# Substitutions in a nanobody against redox-active disulfide protein 2

The surface covered by this nanobody centred on a β-strand, flanked by loops and parts of helices. It belonged to redox-active disulfide protein 2 from the Parcubacteria group, and the sequence used may represent one domain of that protein. Every structure and binding outcome described here was computed, not measured.

Target sequence: MKIEVIGSGCKKCSNLFELTKVVISEMGIKDAVLYSTDINKIITLGLISSPILTIDDKPILVGILPDKEKLKDIISKNI

Starting nanobody: QVQLVESGGGLVQVGGSLRLSCVVSGSVSSMALMGWYRQAPGKRREMVADIYLNGRTNYAGSVKGRFTISRDNAKKTSYLQMNNVKPEDTGVYYCRLLDGETYWGQGTQVTVSS

The predicted pose of the binder on its target:
């Protein structure tokens, strides 16, 4: 399973990345969480907002930073 | 709150056609991505098709050439046209919306009979 946060390096983006690592660990998922600042990935996905969370290259979250429990819920419903 | 309501499911003969609709209600911003997934009993939910706001589409290999996804942004609706259906197309079809977070519909049953 490929788990990736795509962001500009801003505070919201880095916070999502760190929170995603925490949530993935708590869910017992062994896959690494990747972080990318490659804006071409955002354009290729047809999206205009960051941060983006993808699972297996499918975007599941765009432009928001949820709290931990909400992020856990979002991830669980998309894996 | 955001709700997705699927319609158009039902019984269809092998080789037949069916059109699914998904209407989005509630306050949305961009509706960046709309899509359709399906789940057969005992299997994982799989992507069938999705369509981005800019019109870009993706299809699962198993449905390419047979299914067509489209969207009407004014009506906040996506459509899945299912042609030449096969028994393996049987399952519950779920509408998906990416608007900040992901939203899912309740699902509509499609049953392909021989």
């Amino acid at each position: 399973m490929k788990i990736e946060v795509i962001g500009s390096g801003c505070k919201k983006c880095s916070n999502l990345f760190e929170l995603t690592k925490v949530v993935i660990s708590e869910m017992g998922i062994k896959d690494a969480v990747l972080y990318s600042t490659d804006i071409n990935k955002i354009i290729t996905l047809g999206l205009i907002s960051s941060p983006i969370l993808t699972i297996d290259d499918k975007p599941i979250l765009v432009g928001i930073l949820p709290d931990k429990e909400k992020l856990k819920d979002i991830i669980s419903k998309n894996i | 709150q955001v709700q997705l309501v699927e319609s158009g499911g039902g019984l269809v003969q092998v080789g037949g056609s069916l059109r699914l609709s998904c209407v989005v209600s509630g306050s949305v911003s961009s509706m960046a991505l709309m899509g359709w997934y399906r789940q057969a009993p005992g299997k994982r939910r799989e992507m069938v098709a999705d369509i981005y706001l800019n019109g870009r589409t993706n299809y699962a290999g198993s449905v390419k050439g047979r299914f067509t996804i489209s969207r009407d942004n004014a009506k906040k609706t996506s459509y899945l046209q299912m042609n030449n259906v096969k028994p393996e197309d049987t399952g519950v079809y779920y509408c998906r919306l990416l608007d900040g977070e992901t939203y899912w519909g309740q699902g509509t049953q499609v049953t392909v009979s021989s």

Residues were numbered sequentially along each chain, without an antibody numbering scheme. In the starting model, the nanobody's third binding loop, CDR3, lay along the target strand and made backbone hydrogen bonds to Ile60 and Val62. CDR1 touched target Pro59, while CDR2 covered target Thr44 through Leu47.

## Round 1: L98W

Leu98 in CDR3, which rested against target Pro59, Ile60, Leu61 and Val62, became tryptophan. The variant scored below the starting design. It could not be placed confidently on the target, perhaps because the large indole ring did not fit against the strand.

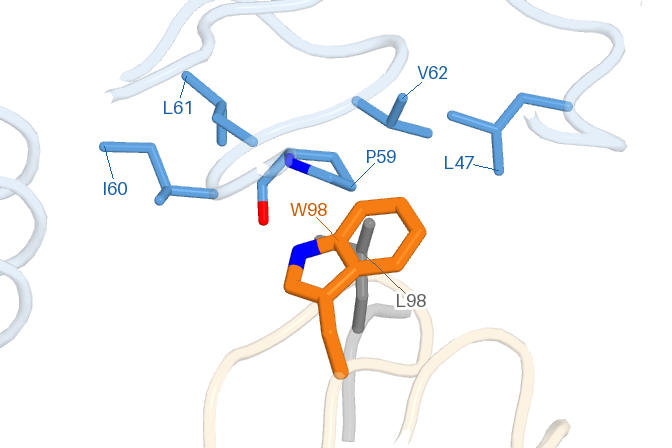
L98W, with the old side chain in gray, the new one in orange, and target residues including Pro59 and Val62 in blue. Here and below, any dashes link polar atoms that lie close in one sampled model; a bond that most other predictions lack is treated as absent in the text.

## Round 2: G100D

Aspartate replaced CDR3's Gly100, whose backbone was hydrogen-bonded to that of target Val62. This was predicted to diminish binding. No reliable pose emerged, and a plausible cause was the cost of stripping water from a carboxylate beside nonpolar target residues.

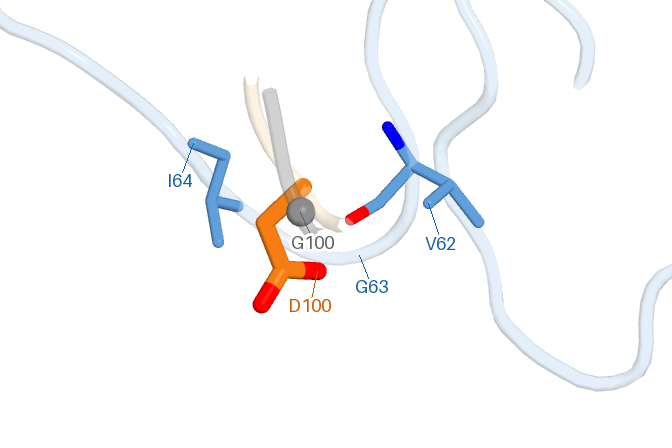
G100D, laid onto the earlier design's pose, beside target Val62, Gly63 and Ile64.

## Round 3: L98F and G100Y

Both CDR3 positions became aromatic: Leu98, lying on the target strand, and Gly100, bonded to target Val62. The calculation disfavored the pair. The binding arrangement became uncertain, possibly through crowding, though neither ring could be blamed individually.

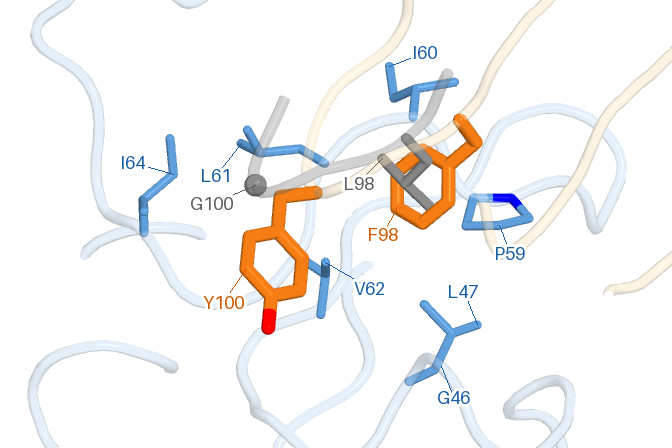
L98F and G100Y with target Pro59 through Val62 and Ile64.

## Round 4: T102M

Methionine replaced Thr102 of CDR3, which hydrogen-bonded to the backbone of target Ile60 through both its own backbone and its hydroxyl, and leaned on target Asn78. Predicted binding was about the same, and threonine was retained.

Methionine only grazed target Pro59, Ile60 and Asn78. Binder Leu33 and Arg96 lost their contacts with target Pro59, while binder Asn54 gained one with target Gly46. These contacts did not explain why the losses cost so little.

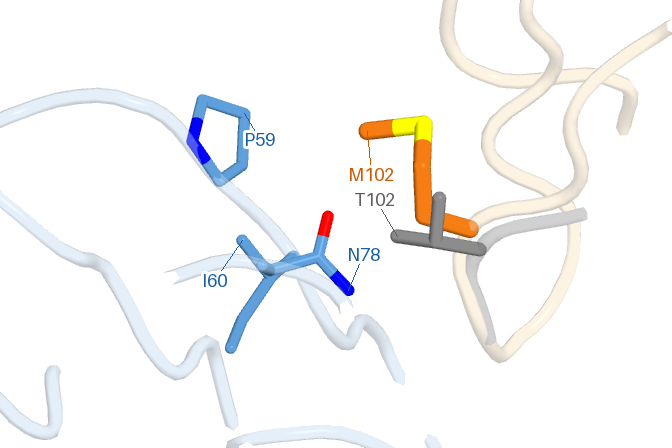
T102M beside target Pro59, Ile60 and Asn78.

## Round 5: R56I and G100L

Arg56 in CDR2, hydrogen-bonded to the backbone of target Thr44, became isoleucine, while binder Gly100, paired with target Val62, became leucine. The result was expected to be a stronger binder and became the best design so far.

Ile56 hardly reached Thr44, but Leu100 preserved the backbone bond and added packing against target Ile64. That nonpolar contact may have outweighed the lost hydrogen bond, although the two substitutions were not tested separately.

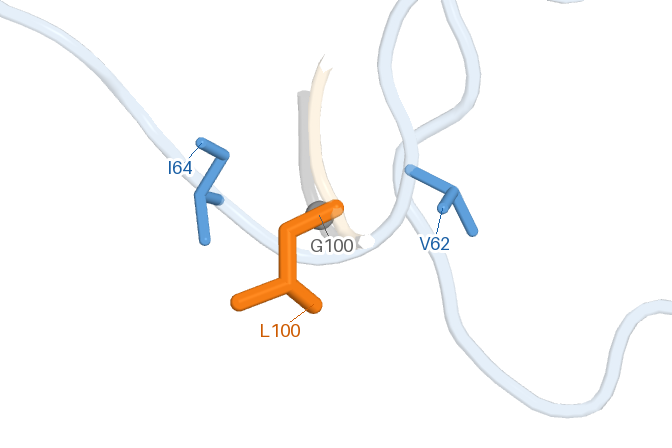
G100L with target Val62 and Ile64.

## Round 6: R96Q

Arg96 of CDR3, which donated a hydrogen bond to the backbone of target Pro59, was changed to glutamine. The calculation favored this substitution, and it was carried forward.

Gln96 merely brushed target Asn78, but contacts appeared elsewhere. Binder Asp50 formed a salt bridge with target Lys58, and binder Arg45 and Asn54 hydrogen-bonded to the backbones of target Lys77 and Thr44, respectively. Removing a long, positive side chain may have let the nanobody settle better against a surface bearing lysines.

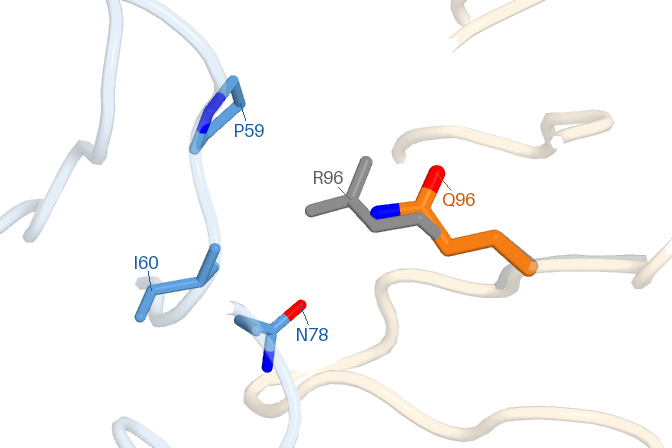
R96Q near target Pro59, Ile60 and Asn78.

## Round 7: T102V

Binder Thr102, still bonded to target Ile60 and touching Asn78, became valine, which has a methyl in place of the hydroxyl. This scored below the best design so far.

Valine kept the backbone pairing and lay against both residues, but the side-chain hydrogen bond vanished, as did the bonds from binder Arg45 and Asn54. The hydroxyl may have helped in this setting, though methionine's neutral result on the starting design argued against a strict requirement.

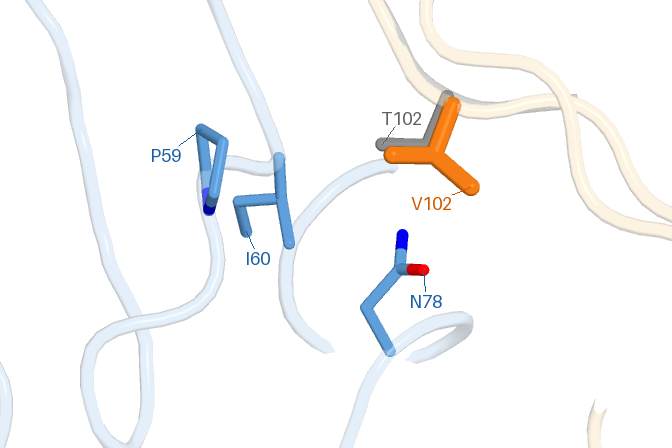
T102V with target Pro59, Ile60 and Asn78.

## Round 8: L33E

Glutamate took the place of CDR1's Leu33, which sat on target Pro59. A far weaker binder was predicted. The model found no dependable placement, probably because proline's nonpolar ring offered nothing to compensate for burying a charge.

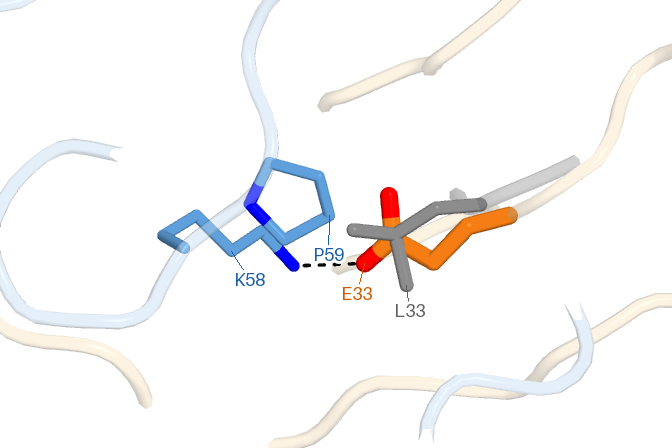
L33E beside target Lys58 and Pro59.

## Round 9: L33Y

The same leucine over target Pro59 was next changed to tyrosine. The substitution was disfavored by the calculation. Tyrosine still lay against the proline, so the contacts gave no clear explanation, though leucine's smaller shape may have fitted better.

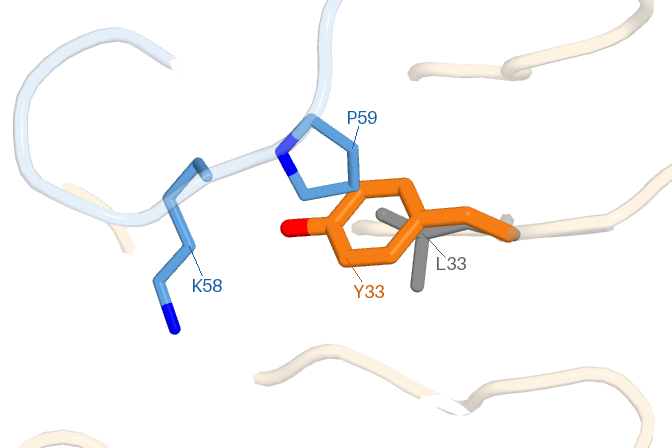
L33Y beside target Lys58 and Pro59.

## Round 10: D50Q and L100F

Asp50 in CDR2, the salt-bridge partner of target Lys58, became glutamine, and binder Leu100, in contact with target Val62 and Ile64, became phenylalanine. Together they were predicted to diminish binding greatly. No trustworthy pose remained, which could have reflected the missing charge, the rigid ring or both.

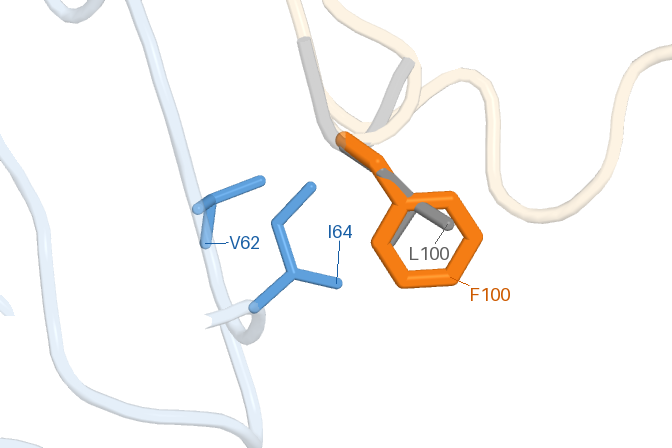
L100F with target Val62 and Ile64.

## Round 11: Y52K

Tyr52 of CDR2, by then resting on target Leu45 and Pro59, was exchanged for lysine. The variant scored far below the best design so far. Its position on the target was unresolved, plausibly because lysine removed a broad packing surface and brought positive charge toward target Lys58.

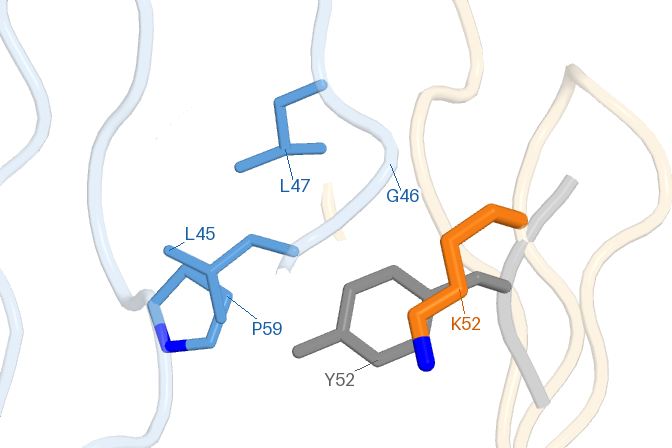
Y52K among target Leu45, Gly46, Leu47 and Pro59.

## Round 12: Y52L and N54L

Leucines replaced two CDR2 residues: Tyr52, against target Leu45 and Pro59, and Asn54, hydrogen-bonded to the backbone of target Thr44. The calculation strongly disfavored the combination. It yielded no convincing complex, suggesting that aliphatic side chains could not make up for losing the ring and the amide together.

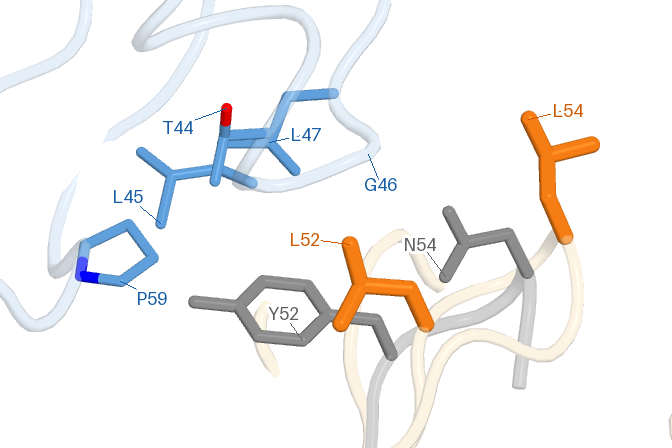
Y52L and N54L with target Thr44 through Leu47 and Pro59.

## Round 13: N54L and L100W

Binder Asn54, bonded to target Thr44, again became leucine, while tryptophan replaced binder Leu100 beside target Val62 and Ile64. This design was expected to be a weaker binder.

Trp100 kept both contacts, Leu54 met target Gly46, and binder Ile56 reached target Leu45. The added packing apparently failed to offset the lost hydrogen bond, the bulkier ring or both.

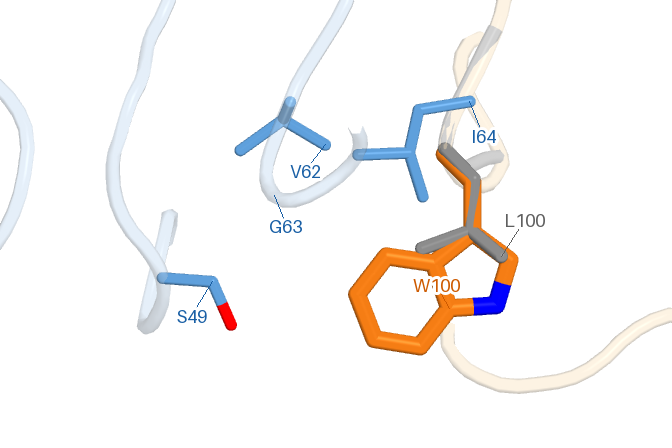
L100W near target Ser49, Val62, Gly63 and Ile64.

## Round 14: E101W

Glu101 in CDR3, which formed a salt bridge with target Lys70 and touched Ile74, became tryptophan. The substitution was predicted to boost binding and was kept.

The indole spread across target Ile64, Lys70 and Ile74. Binder Thr102 traded its side-chain hydrogen bond to target Ile60 for one to Asn78 and gained packing on Ile60, while binder Asn54 lost its bond to target Thr44. Covering the isoleucines and the lysine's hydrocarbon stem was probably worth more than a salt bridge competing with water.

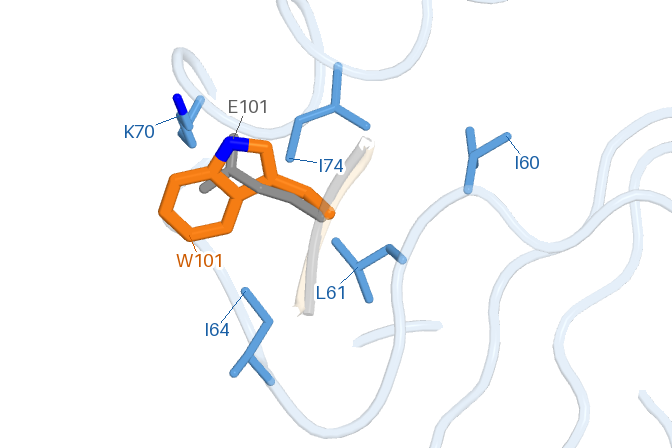
E101W with target residues including Ile64, Lys70 and Ile74.

## Round 15: L98I

Binder Leu98, seated on target Pro59, Ile60 and Val62, was swapped for its isomer isoleucine. The variant scored far below the best design so far. No pose could be assigned with confidence. Since the volume was unchanged, shape was the likely problem: isoleucine branches closer to the backbone.

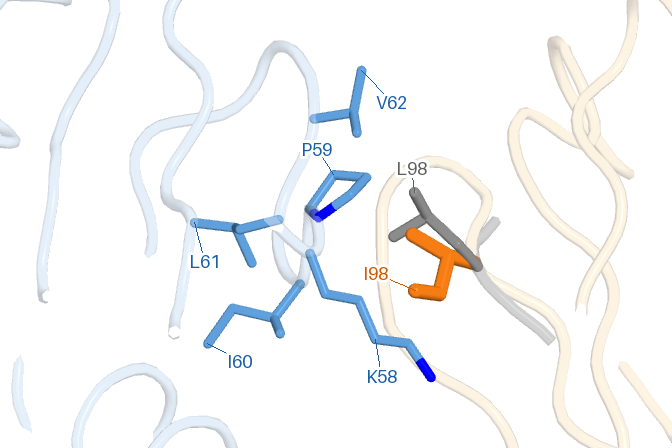
L98I along target Lys58 through Val62.

## Round 16: Y52D

Aspartate replaced binder Tyr52, which now covered target Leu45, Leu47 and Pro59. Weaker binding was predicted. Asp52 only skimmed target Gly46, and binder Thr102 lost its packing against target Asn78. The short, charged side chain presumably left the nonpolar patch uncovered.

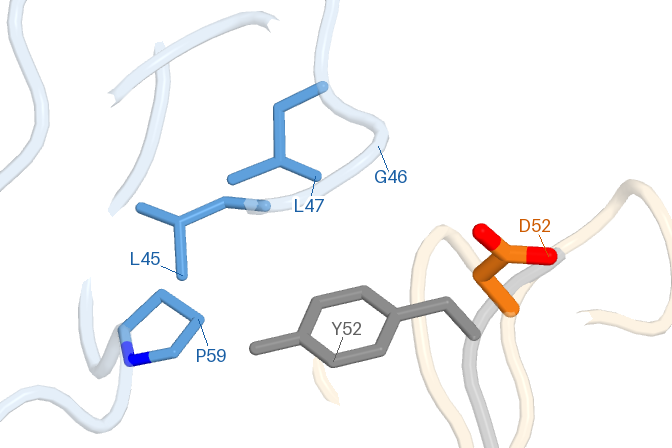
Y52D among target Leu45, Gly46, Leu47 and Pro59.

## Round 17: A32L and N58D

Ala32 in CDR1, scarcely in reach of target Leu47, became leucine, and Asn58 in CDR2, which had no consistent target partner, became aspartate. The pair scored above the best design so far and was adopted.

Leu32 bridged target Leu47 and Val62, and binder Asp58 formed a salt bridge with target Lys58. Target Thr44 regained its hydrogen bond from binder Asn54 and picked up packing from binder Ile56. Better nonpolar coverage and charge pairing could each have contributed.

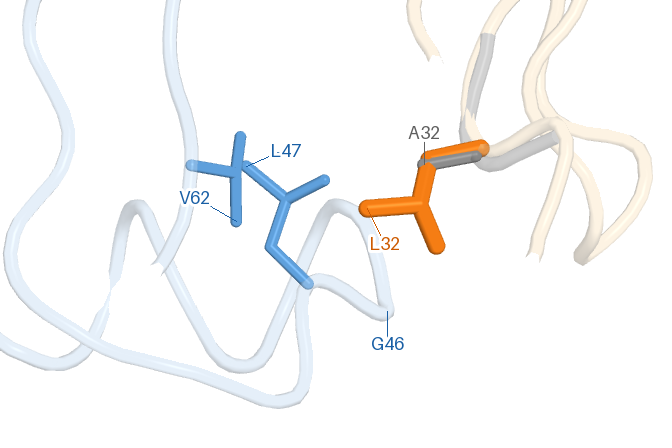
A32L with target Gly46, Leu47 and Val62.

## The final design

The best design overall carried A32L, R56I, N58D, R96Q, G100L and E101W. It was expected to be a far stronger binder than the starting nanobody, and its interface was modelled with confidence.

Final nanobody: QVQLVESGGGLVQVGGSLRLSCVVSGSVSSMLLMGWYRQAPGKRREMVADIYLNGITDYAGSVKGRFTISRDNAKKTSYLQMNNVKPEDTGVYYCQLLDLWTYWGQGTQVTVSS

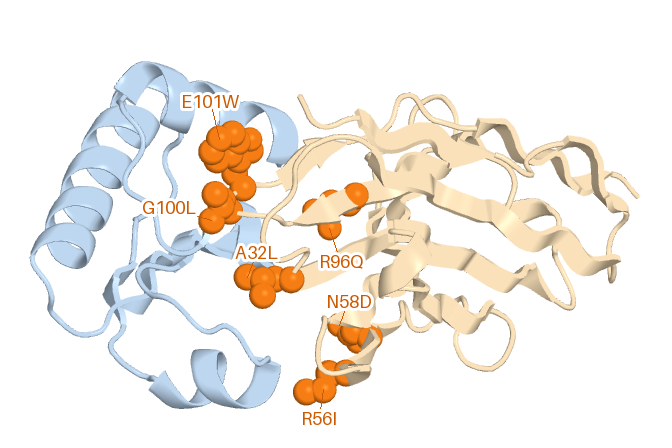
The final complex, with the target in pale blue, the nanobody in pale orange and the substituted side chains as orange spheres.

## What this target wants from a binder

The predictions favored a CDR3 paired with the target strand, through backbone hydrogen bonds from binder positions 100 and 102 to target Val62 and Ile60. Around that anchor they favored well-fitted nonpolar side chains: binder Leu98 on the strand, Leu33 on target Pro59, Tyr52 across target Leu45, Leu47 and Pro59, and Trp101 over target Ile64, Lys70 and Ile74. Binder Leu32, Ile56 and Leu100 extended this coverage, although each arrived as part of a pair.

Polar contacts completed the preferred interface. Binder Asp50 and Asp58 paired with target Lys58, binder Asn54 bonded to target Thr44, and binder Thr102 to target Asn78. Framework Arg45 and Trp104 both bonded to the backbone of target Lys77.

The calculations argued against charged residues at binder positions 33, 52 and 100, tyrosine at 33, valine at 102, and every tested replacement of Leu98. Aromatic rings at 100 and the loss of Asp50 or Asn54 also appeared only in disfavored designs, but always alongside another substitution, so those warnings were less certain.